Side-chain substitutions in a minibinder directed at a nuclear transport factor 2 family protein

The target was a nuclear transport factor 2 family protein from Gammaproteobacteria, with the sequence: MSLEQRIARLEALEAIRQLKHRYLNACDLKQTEDIADCFAEGEVLIDYGPLGVFRERDSFVALYRELACHARVIDLHHGANPEIELLSEDEAQGRWALWYFNLDGETGATRQLGGFYQDRYRRVGGQWKIVATCFAAHSEVTRS

The starting design was a 76-residue minibinder, with the sequence: MEILKNAKVEPFFVFGLDYQRVEDDEGNVVYYIDATVTGDDDEDIKRALVLAKHLLKQSKAKKTIVIIRVSRKKRR

Predicted starting complex, target first:
């Protein structure tokens, strides 16, 4: 493997890490255009368990806009411990731990949730995009 | 209360809303969405209605019912 190829692989891994961080930050900051841009156009898989399955990005983002984009919903998603595997120049997969915190802006109640994302990524037009993301919860704590 | 004997109850928290999914042994589903009203603020009811519409659309059950349970709390 050439030096150029080694550098390209490291750049891909970093770009994928930044993509996932950007998605989680956009969710927390309620930047719905940025949320949508993290996903590929066309067919994707978004499987968020009890919320259901979405097969294209705009239906998920529309629901997110209606339910999560209120001042009362104060979220923080900490994605960590990524394990990212490059499958080809244009395809990758990753596993991320999630520590999620929610504050109810009206009542002051808090909730924490732990779980894992199983993601697939594809490079499209020189940019990495999410083409699949599946989340499974492992734990939850409620404080009021 | 034999009809409730075999029901499966699953609690969820999504987008700051609590709800439960209750499925009986015939494949019928009831969702209970909890909404809190604080003072004159009914935003939880509005969000609960949006969630209810979404759950009805996503459901593949034989029959699906959504019930919104409202509680009132004084503003902090």
């Amino acid at each position: 493997m050439s030096l150029e190829q080694r550098i390209a692989r490291l750049e891909a891994l970093e770009a994928i890490r930044q993509l996932k961080h950007r998605y989680l930050n956009a969710c927390d900051l309620k930047q719905t255009e940025d949320i949508a841009d993290c996903f590929a156009e066309g067919e994707v898989l978004i499987d968020y368990g009890p919320l259901g399955v979405f097969r294209e990005r705009d239906s998920f983002v529309a629901l997110y806009r209606e339910l999560a984009c209120h001042a009362r919903v104060i979220d923080l998603h900490h994605g960590a411990n990524p394990e990212i595997e490059l499958l080809s120049e244009d395809e990758a997969q990753g596993r991320w731990a999630l520590w999620y915190f929610n504050l109810d802006g009206e009542t002051g109640a808090t909730r924490q949730l732990g779980g894992f994302y199983q993601d697939r990524y594809r490079r499209v037009g020189g940019q990495w995009k999410i083409v699949a993301t599946c989340f499974a919860a492992h734990s939850e704590v409620t404080r009021s | 209360m034999e009809i409730l004997k075999n029901a499966k109850v699953e609690p969820f928290f999504v987008f700051g809303l609590d709800y439960q999914r209750v499925e009986d042994d015939e494949g019928n589903v009831v969702y209970y969405i909890d909404a809190t009203v604080t003072g004159d603020d009914d935003e939880d009811i509005k969000r609960a209605l949006v969630l209810a519409k979404h759950l009805l659309k996503q459901s593949k059950a034989k029959k699906t019912i959504v019930i919104i349970r409202v509680s009132r709390k004084k503003r902090r």

The site combined a largely nonpolar surface around target P50, L51, Y64 and L67 with a more polar region containing H70, R72, E106 and R111. The binder met it with its first two strands and the loop between them, one face of its first helix, and residues in the third strand and further loops. All structures and outcomes described here were predicted computationally, and none was measured. Each step introduced mutations into the best design so far, termed the reference, which was initially the starting design.

The first step combined D44R and H54L, for which weaker binding was computed. Both lay in the binder's first helix. D44 had formed a salt bridge with target R72, whereas arginine placed a like charge beside it and paired with target D104 instead. Leucine at 54 still packed against target F54 and L63 but could not hydrogen-bond to the backbone of target L51. Charge repulsion was a plausible cost, although the two effects were not separated.

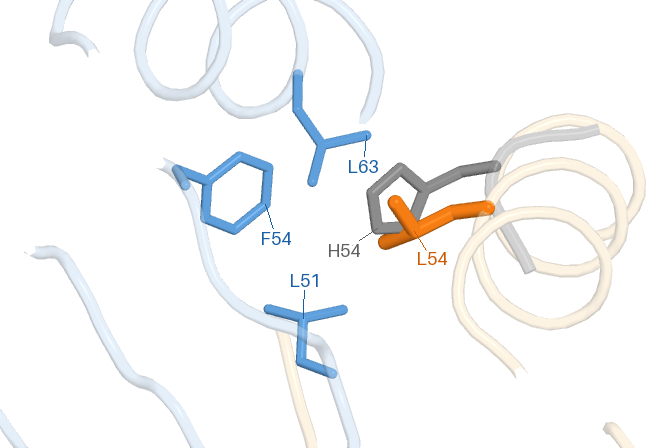
H54L beside target L51, F54 and L63, with the old side chain in gray, the new one in orange and target residues in blue. Here and below, any dashes link polar atoms that lie close in one sampled model; the discussion ignores those that don't recur across predictions.

With F15Q and H54M, affinity was predicted to decrease. From the binder loop, F15 had rested against target L51, Y64, L67 and A68, of which glutamine retained L67 and A68. Methionine at 54 lay against target L51 and L63, without the backbone hydrogen bond or the contact with target F54. A polar amide probably suited the nonpolar patch poorly, though the methionine may have contributed.

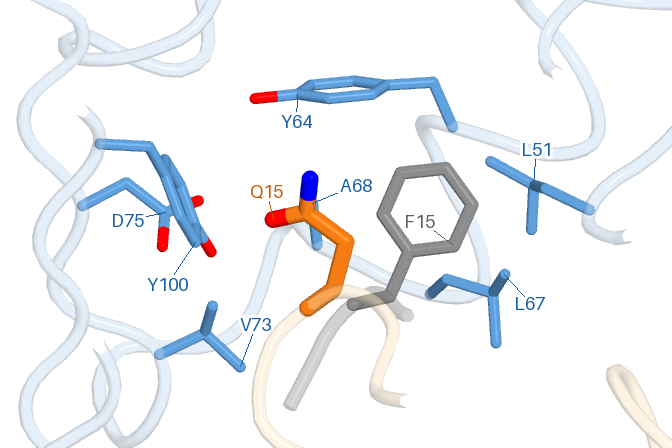
F15Q among target residues including L51, Y64, L67 and A68.

For E2R and F15L, modelled binding improved. Position 2 made no persistent target contact in either form. Leucine at 15 gave up target L51 but kept Y64, L67 and A68, preserving a hydrophobic side chain there. Binder R76 also gained a backbone hydrogen bond to target E106 and packing against T107 and G108. Neither mutation could be credited alone, and both entered the reference.

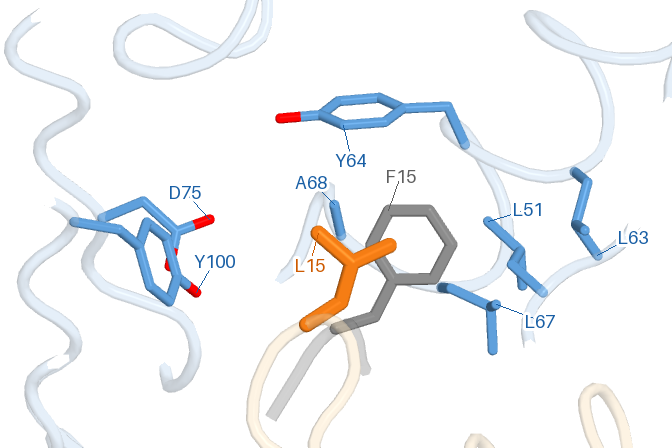
F15L among target residues including L51, Y64, L67 and A68.

The L17K and R76H variant was expected to bind about as tightly as the reference. Position 17, in the second strand, only grazed target L67 as either residue. At the binder's C terminus, histidine reproduced the arginine's contacts with target E106, T107 and G108, presumably because a hydrogen bond between backbones asks little of the side chain. The reference was retained.

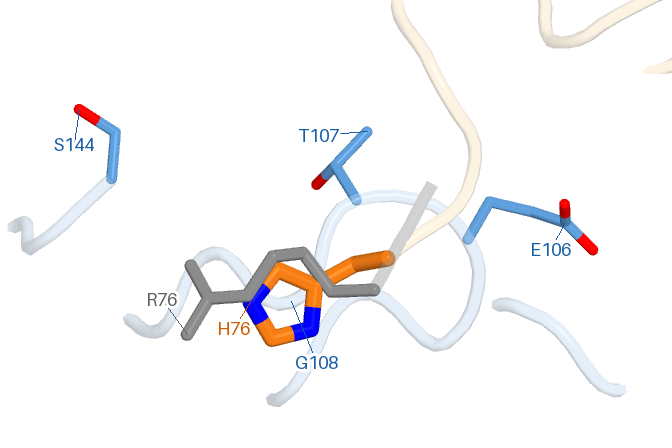
R76H beside target E106, T107 and G108.

According to the prediction, F12Y and H54E made the binder no better or worse at holding the target. Tyrosine, in the first strand, lay against target P50 as phenylalanine had. Glutamate at 54 lost the hydrogen bond to the target L51 backbone but kept contact with target F54 and L63, suggesting that this bond was dispensable. Neither mutation was adopted.

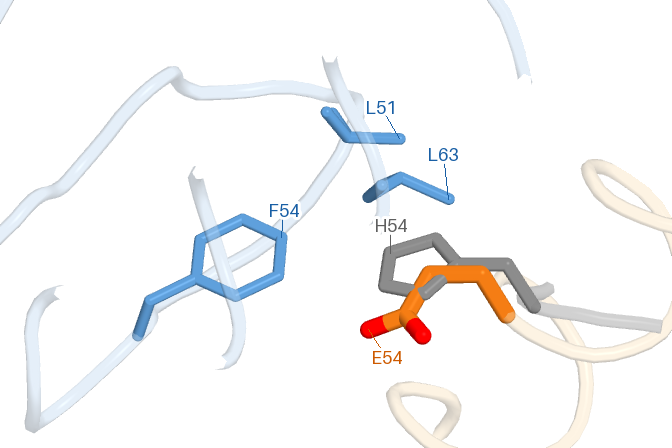
H54E beside target L51, F54 and L63.

D41H and E43N appeared in the model to leave the binder about equally potent. Histidine at loop position 41 surrendered a salt bridge with target R72 but also removed a negative charge from beside target E106, changes that may have cancelled. Asparagine at 43, in the first helix, preserved the hydrogen bond to target H70. The reference stood.

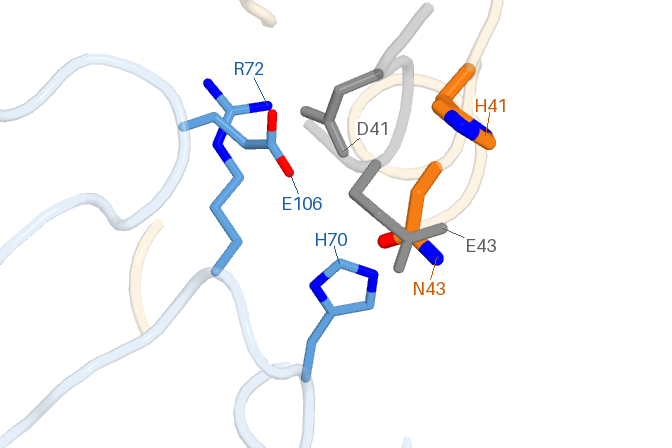
E43N and D41H with target H70, R72 and E106.

For R47F with Q58K, much weaker binding was computed. In the reference helix, R47 donated a hydrogen bond to the backbone of target L67 and lay against H70 and V73, while binder Q58 only brushed the target. Phenylalanine cannot make that bond, which may have mattered. The variant could not be placed reliably on the target, however, so its contacts remained unknown.

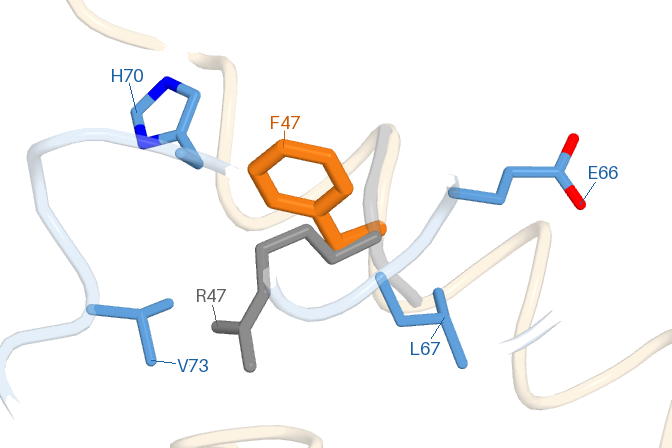
R47F with target E66, L67, H70 and V73.

With T36F and E43M, affinity was expected to fall sharply. T36, in the third strand, had engaged target R72 through a backbone hydrogen bond, whereas phenylalanine merely skimmed R72 and T107. Methionine at 43 replaced the hydrogen bond to target H70 with packing. The bulky ring may have prevented the strand from seating against this polar region, but its effect was not isolated.

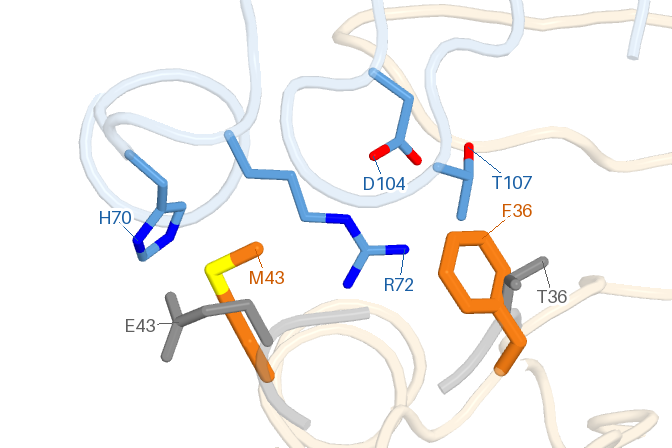
T36F and E43M with target H70, R72, D104 and T107.

In the case of F12Y and E43Q, predicted binding was essentially unaffected. Tyrosine again rested on target P50, and glutamine packed against target H70 without a hydrogen bond. The polar links from binder T38 to target E106 and from binder D41 to target R72 also lapsed, suggesting that these peripheral interactions counted for little. The pair was not carried forward.

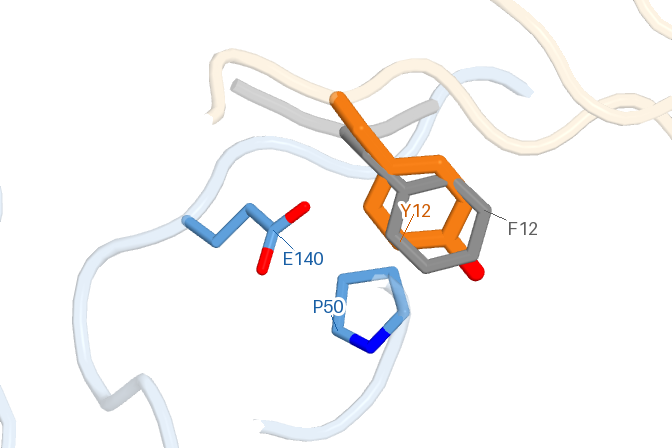
F12Y with target P50 and E140.

The Y19E and R47M variant was expected to bind more weakly than the reference. Y19, in the second strand, had hydrogen-bonded to the backbone of target P50, whereas glutamate made no lasting contact. Methionine at 47 packed against target L67, H70 and V73 but offered no donor to the L67 backbone. Binder F13 also lost target Y100 and N102. Removing donors to the target backbone was a likely cause.

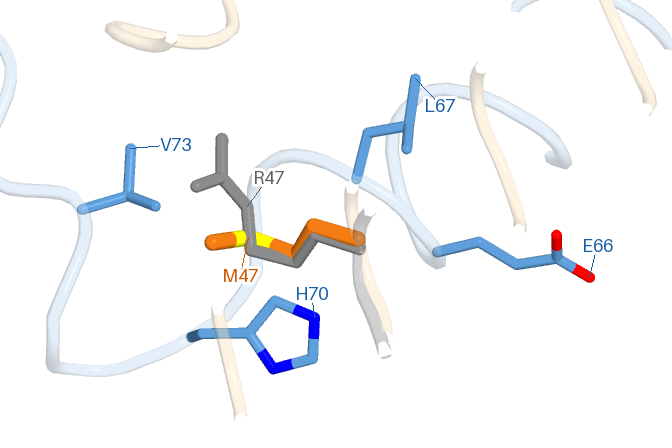
R47M with target E66, L67, H70 and V73.

By the prediction, T38V and E43D left the binder's hold on the target much as it was. Valine at loop position 38 stayed against target E106 but lacked the hydroxyl that had bonded to it. The shorter aspartate at 43 scarcely reached target H70 and R72. Neither original hydrogen bond seemed essential, and the reference was kept.

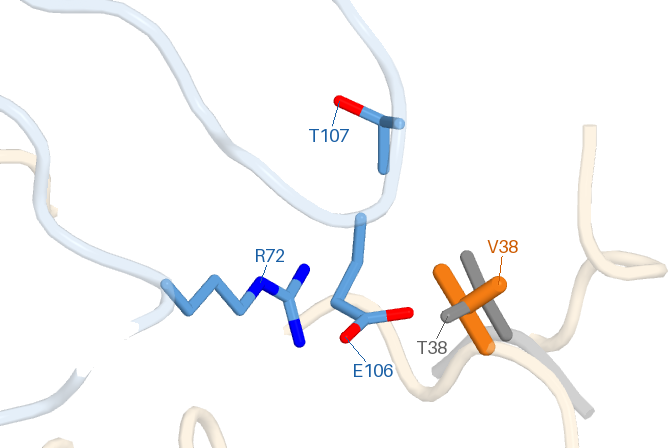
T38V with target R72, E106 and T107.

P11S together with E43D was predicted to render the binder more potent. Position 11, in the first strand, had no stable target contact before or after, and aspartate at 43 packed on target H70 in place of the hydrogen bond. The contacts did not explain the gain. Serine may have suited the strand better than proline, since E43D had brought no benefit alongside T38V, but P11S was never tested alone. Both mutations joined the reference.

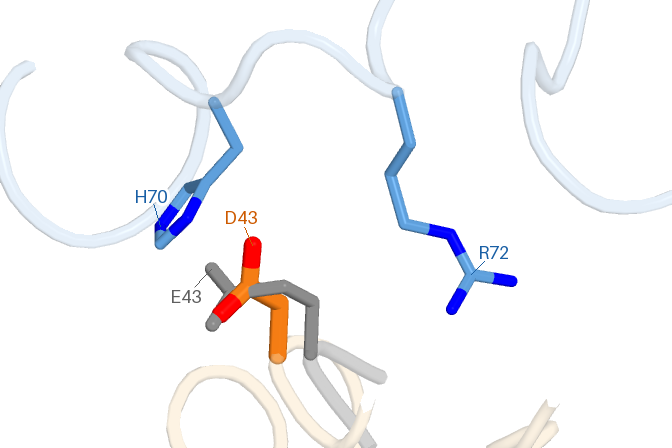
E43D with target H70 and R72.

Weaker binding was computed for F13L and V14R. In the first strand, F13 had lain against target Y100, N102 and R111, whereas leucine touched R111 and E140. Arginine at 14 left target L51 for Y48. Replacing a compact hydrophobic residue with a long charged one probably fitted this surface badly, and leucine supplied no polar bonds to offset the lost aromatic packing.

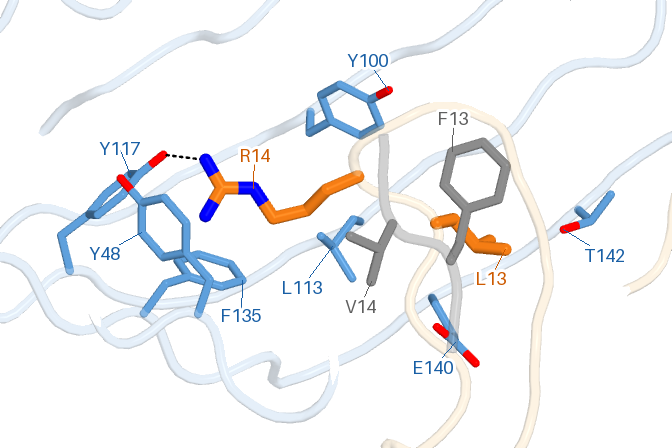
F13L and V14R among target residues including Y48, Y100 and E140.

With F12H and L56R, affinity was predicted to increase. Histidine kept a ring against target P50, and helix position 56 made no steady contact as either residue. Nearby, binder L15 gained packing on target L51, and binder Y19 on target P50. The first two strands and their loop may thus have settled more closely, though which mutation was responsible was unclear. Both were carried into the reference.

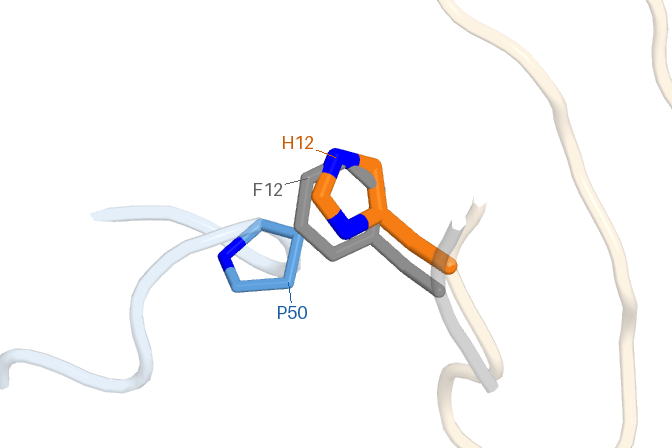
F12H beside target P50.

With L17G and R75H, modelled binding suffered greatly. R75, near the binder's C terminus, had formed a salt bridge with target E106, and histidine lost contact altogether. Glycine removed only a marginal touch on target L67 but may have loosened the second strand. Binder V14 also parted from target P50, and binder T36 lost its contacts with target R72 and T107, suggesting a wider disturbance.

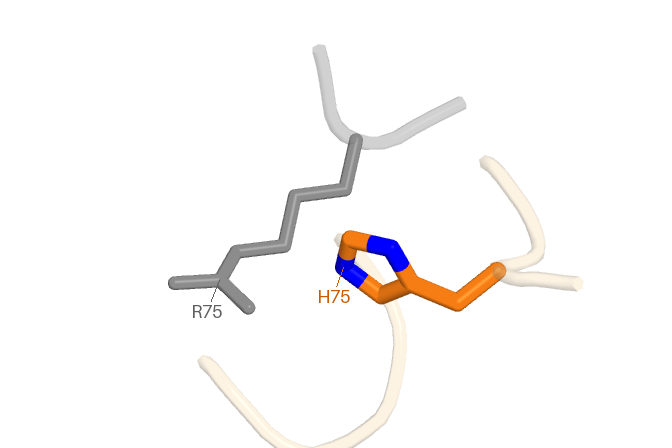
R75H, with the old binder laid onto the new pose and no target residue close enough to be drawn.

The Y19F and R72Y variant was expected to bind less tightly than the reference. Binder position 72, in the fourth strand, had no persistent target contact in either form. Phenylalanine at 19 still packed on target P50 but lost the hydrogen bond to its backbone. The missing hydroxyl was the most direct explanation, although an effect of R72Y on the fold could not be excluded.

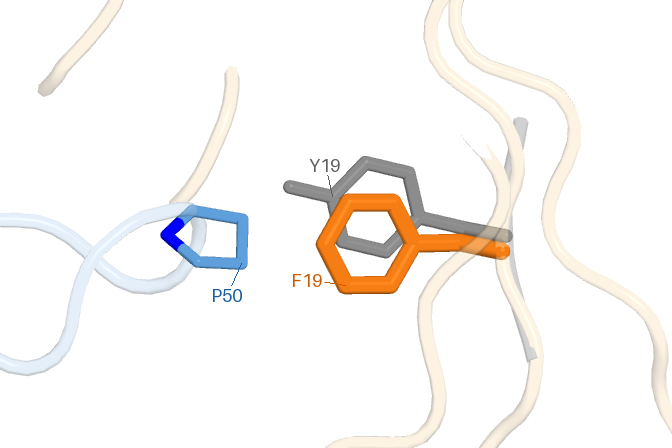
Y19F beside target P50.

According to the model, F13S and D43N made the binder neither better nor worse at holding the target. Serine gave up the aromatic packing but hydrogen-bonded to target R111, with a backbone hydrogen bond to E140, and binder G16 gained a backbone bond to target R111. These polar contacts may have compensated for the ring. Position 43 remained only lightly in touch with target H70. The reference was unchanged.

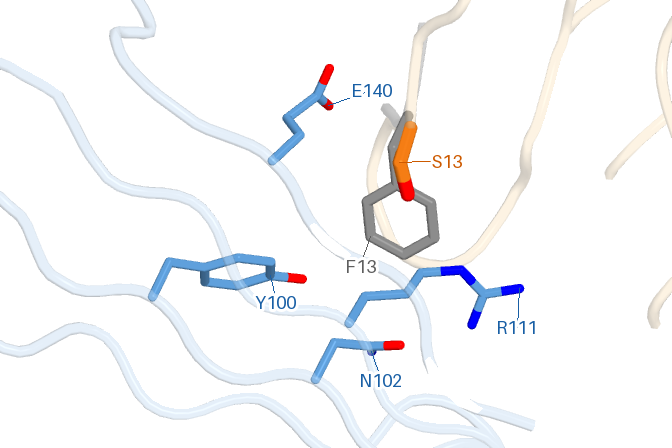
F13S with target Y100, N102, R111 and E140.

G16P and D44P were predicted to render the binder far less potent. Proline at loop position 16 added packing on target L67, A68 and V73, while proline at 44 touched target R72 without the salt bridge. Because proline restricts the backbone and lacks an amide hydrogen, distortion of the loop or helix, together with the lost charge pair, plausibly outweighed the added packing.

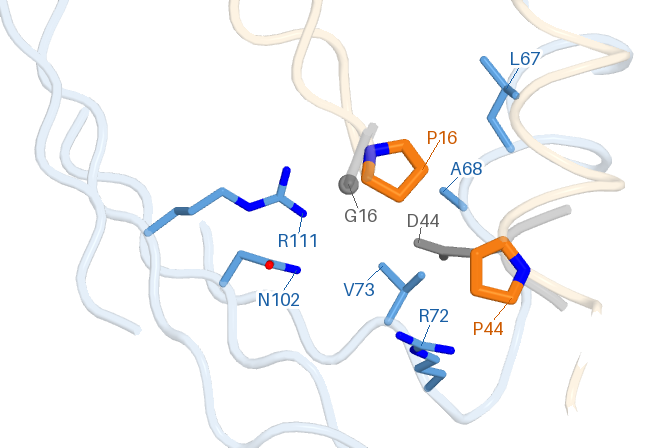
G16P and D44P among target residues including L67, A68, R72 and V73.

The best design overall carried E2R, P11S, F12H, F15L, E43D and L56R. It was predicted to bind far better than the starting design, with a confidently modelled interface, and had the sequence: MRILKNAKVESHFVLGLDYQRVEDDEGNVVYYIDATVTGDDDDDIKRALVLAKHLRKQSKAKKTIVIIRVSRKKRR

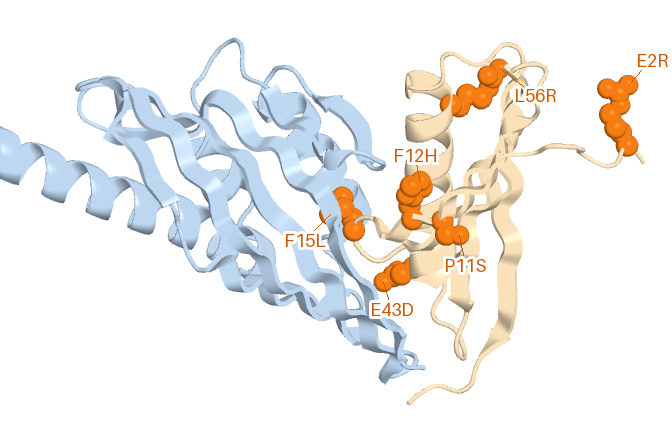
The whole final complex, with the target in pale blue, the binder in pale orange and side chains that differ from the start as orange spheres.

Although paired mutations left individual assignments tentative, the predictions favored hydrophobic side chains at binder positions 14 and 15, with valine against target P50 and L51 and leucine against target L51, Y64, L67 and A68. They also favored donors to the target backbone, namely binder Y19 at target P50 and binder R47 at target L67, and complementary charges, with binder D44 facing target R72 and binder R75 facing target E106. Position 12 accepted each ring tried, position 13 either aromatic packing or a hydrogen-bonding serine, and positions 38, 41, 43 and 76 tolerated change. The predictions argued against polar or charged residues at 14 and 15, bulk at 36, loss of those donors or charge pairs, and proline or glycine substitutions likely to disturb the strands, loop and helix that presented them.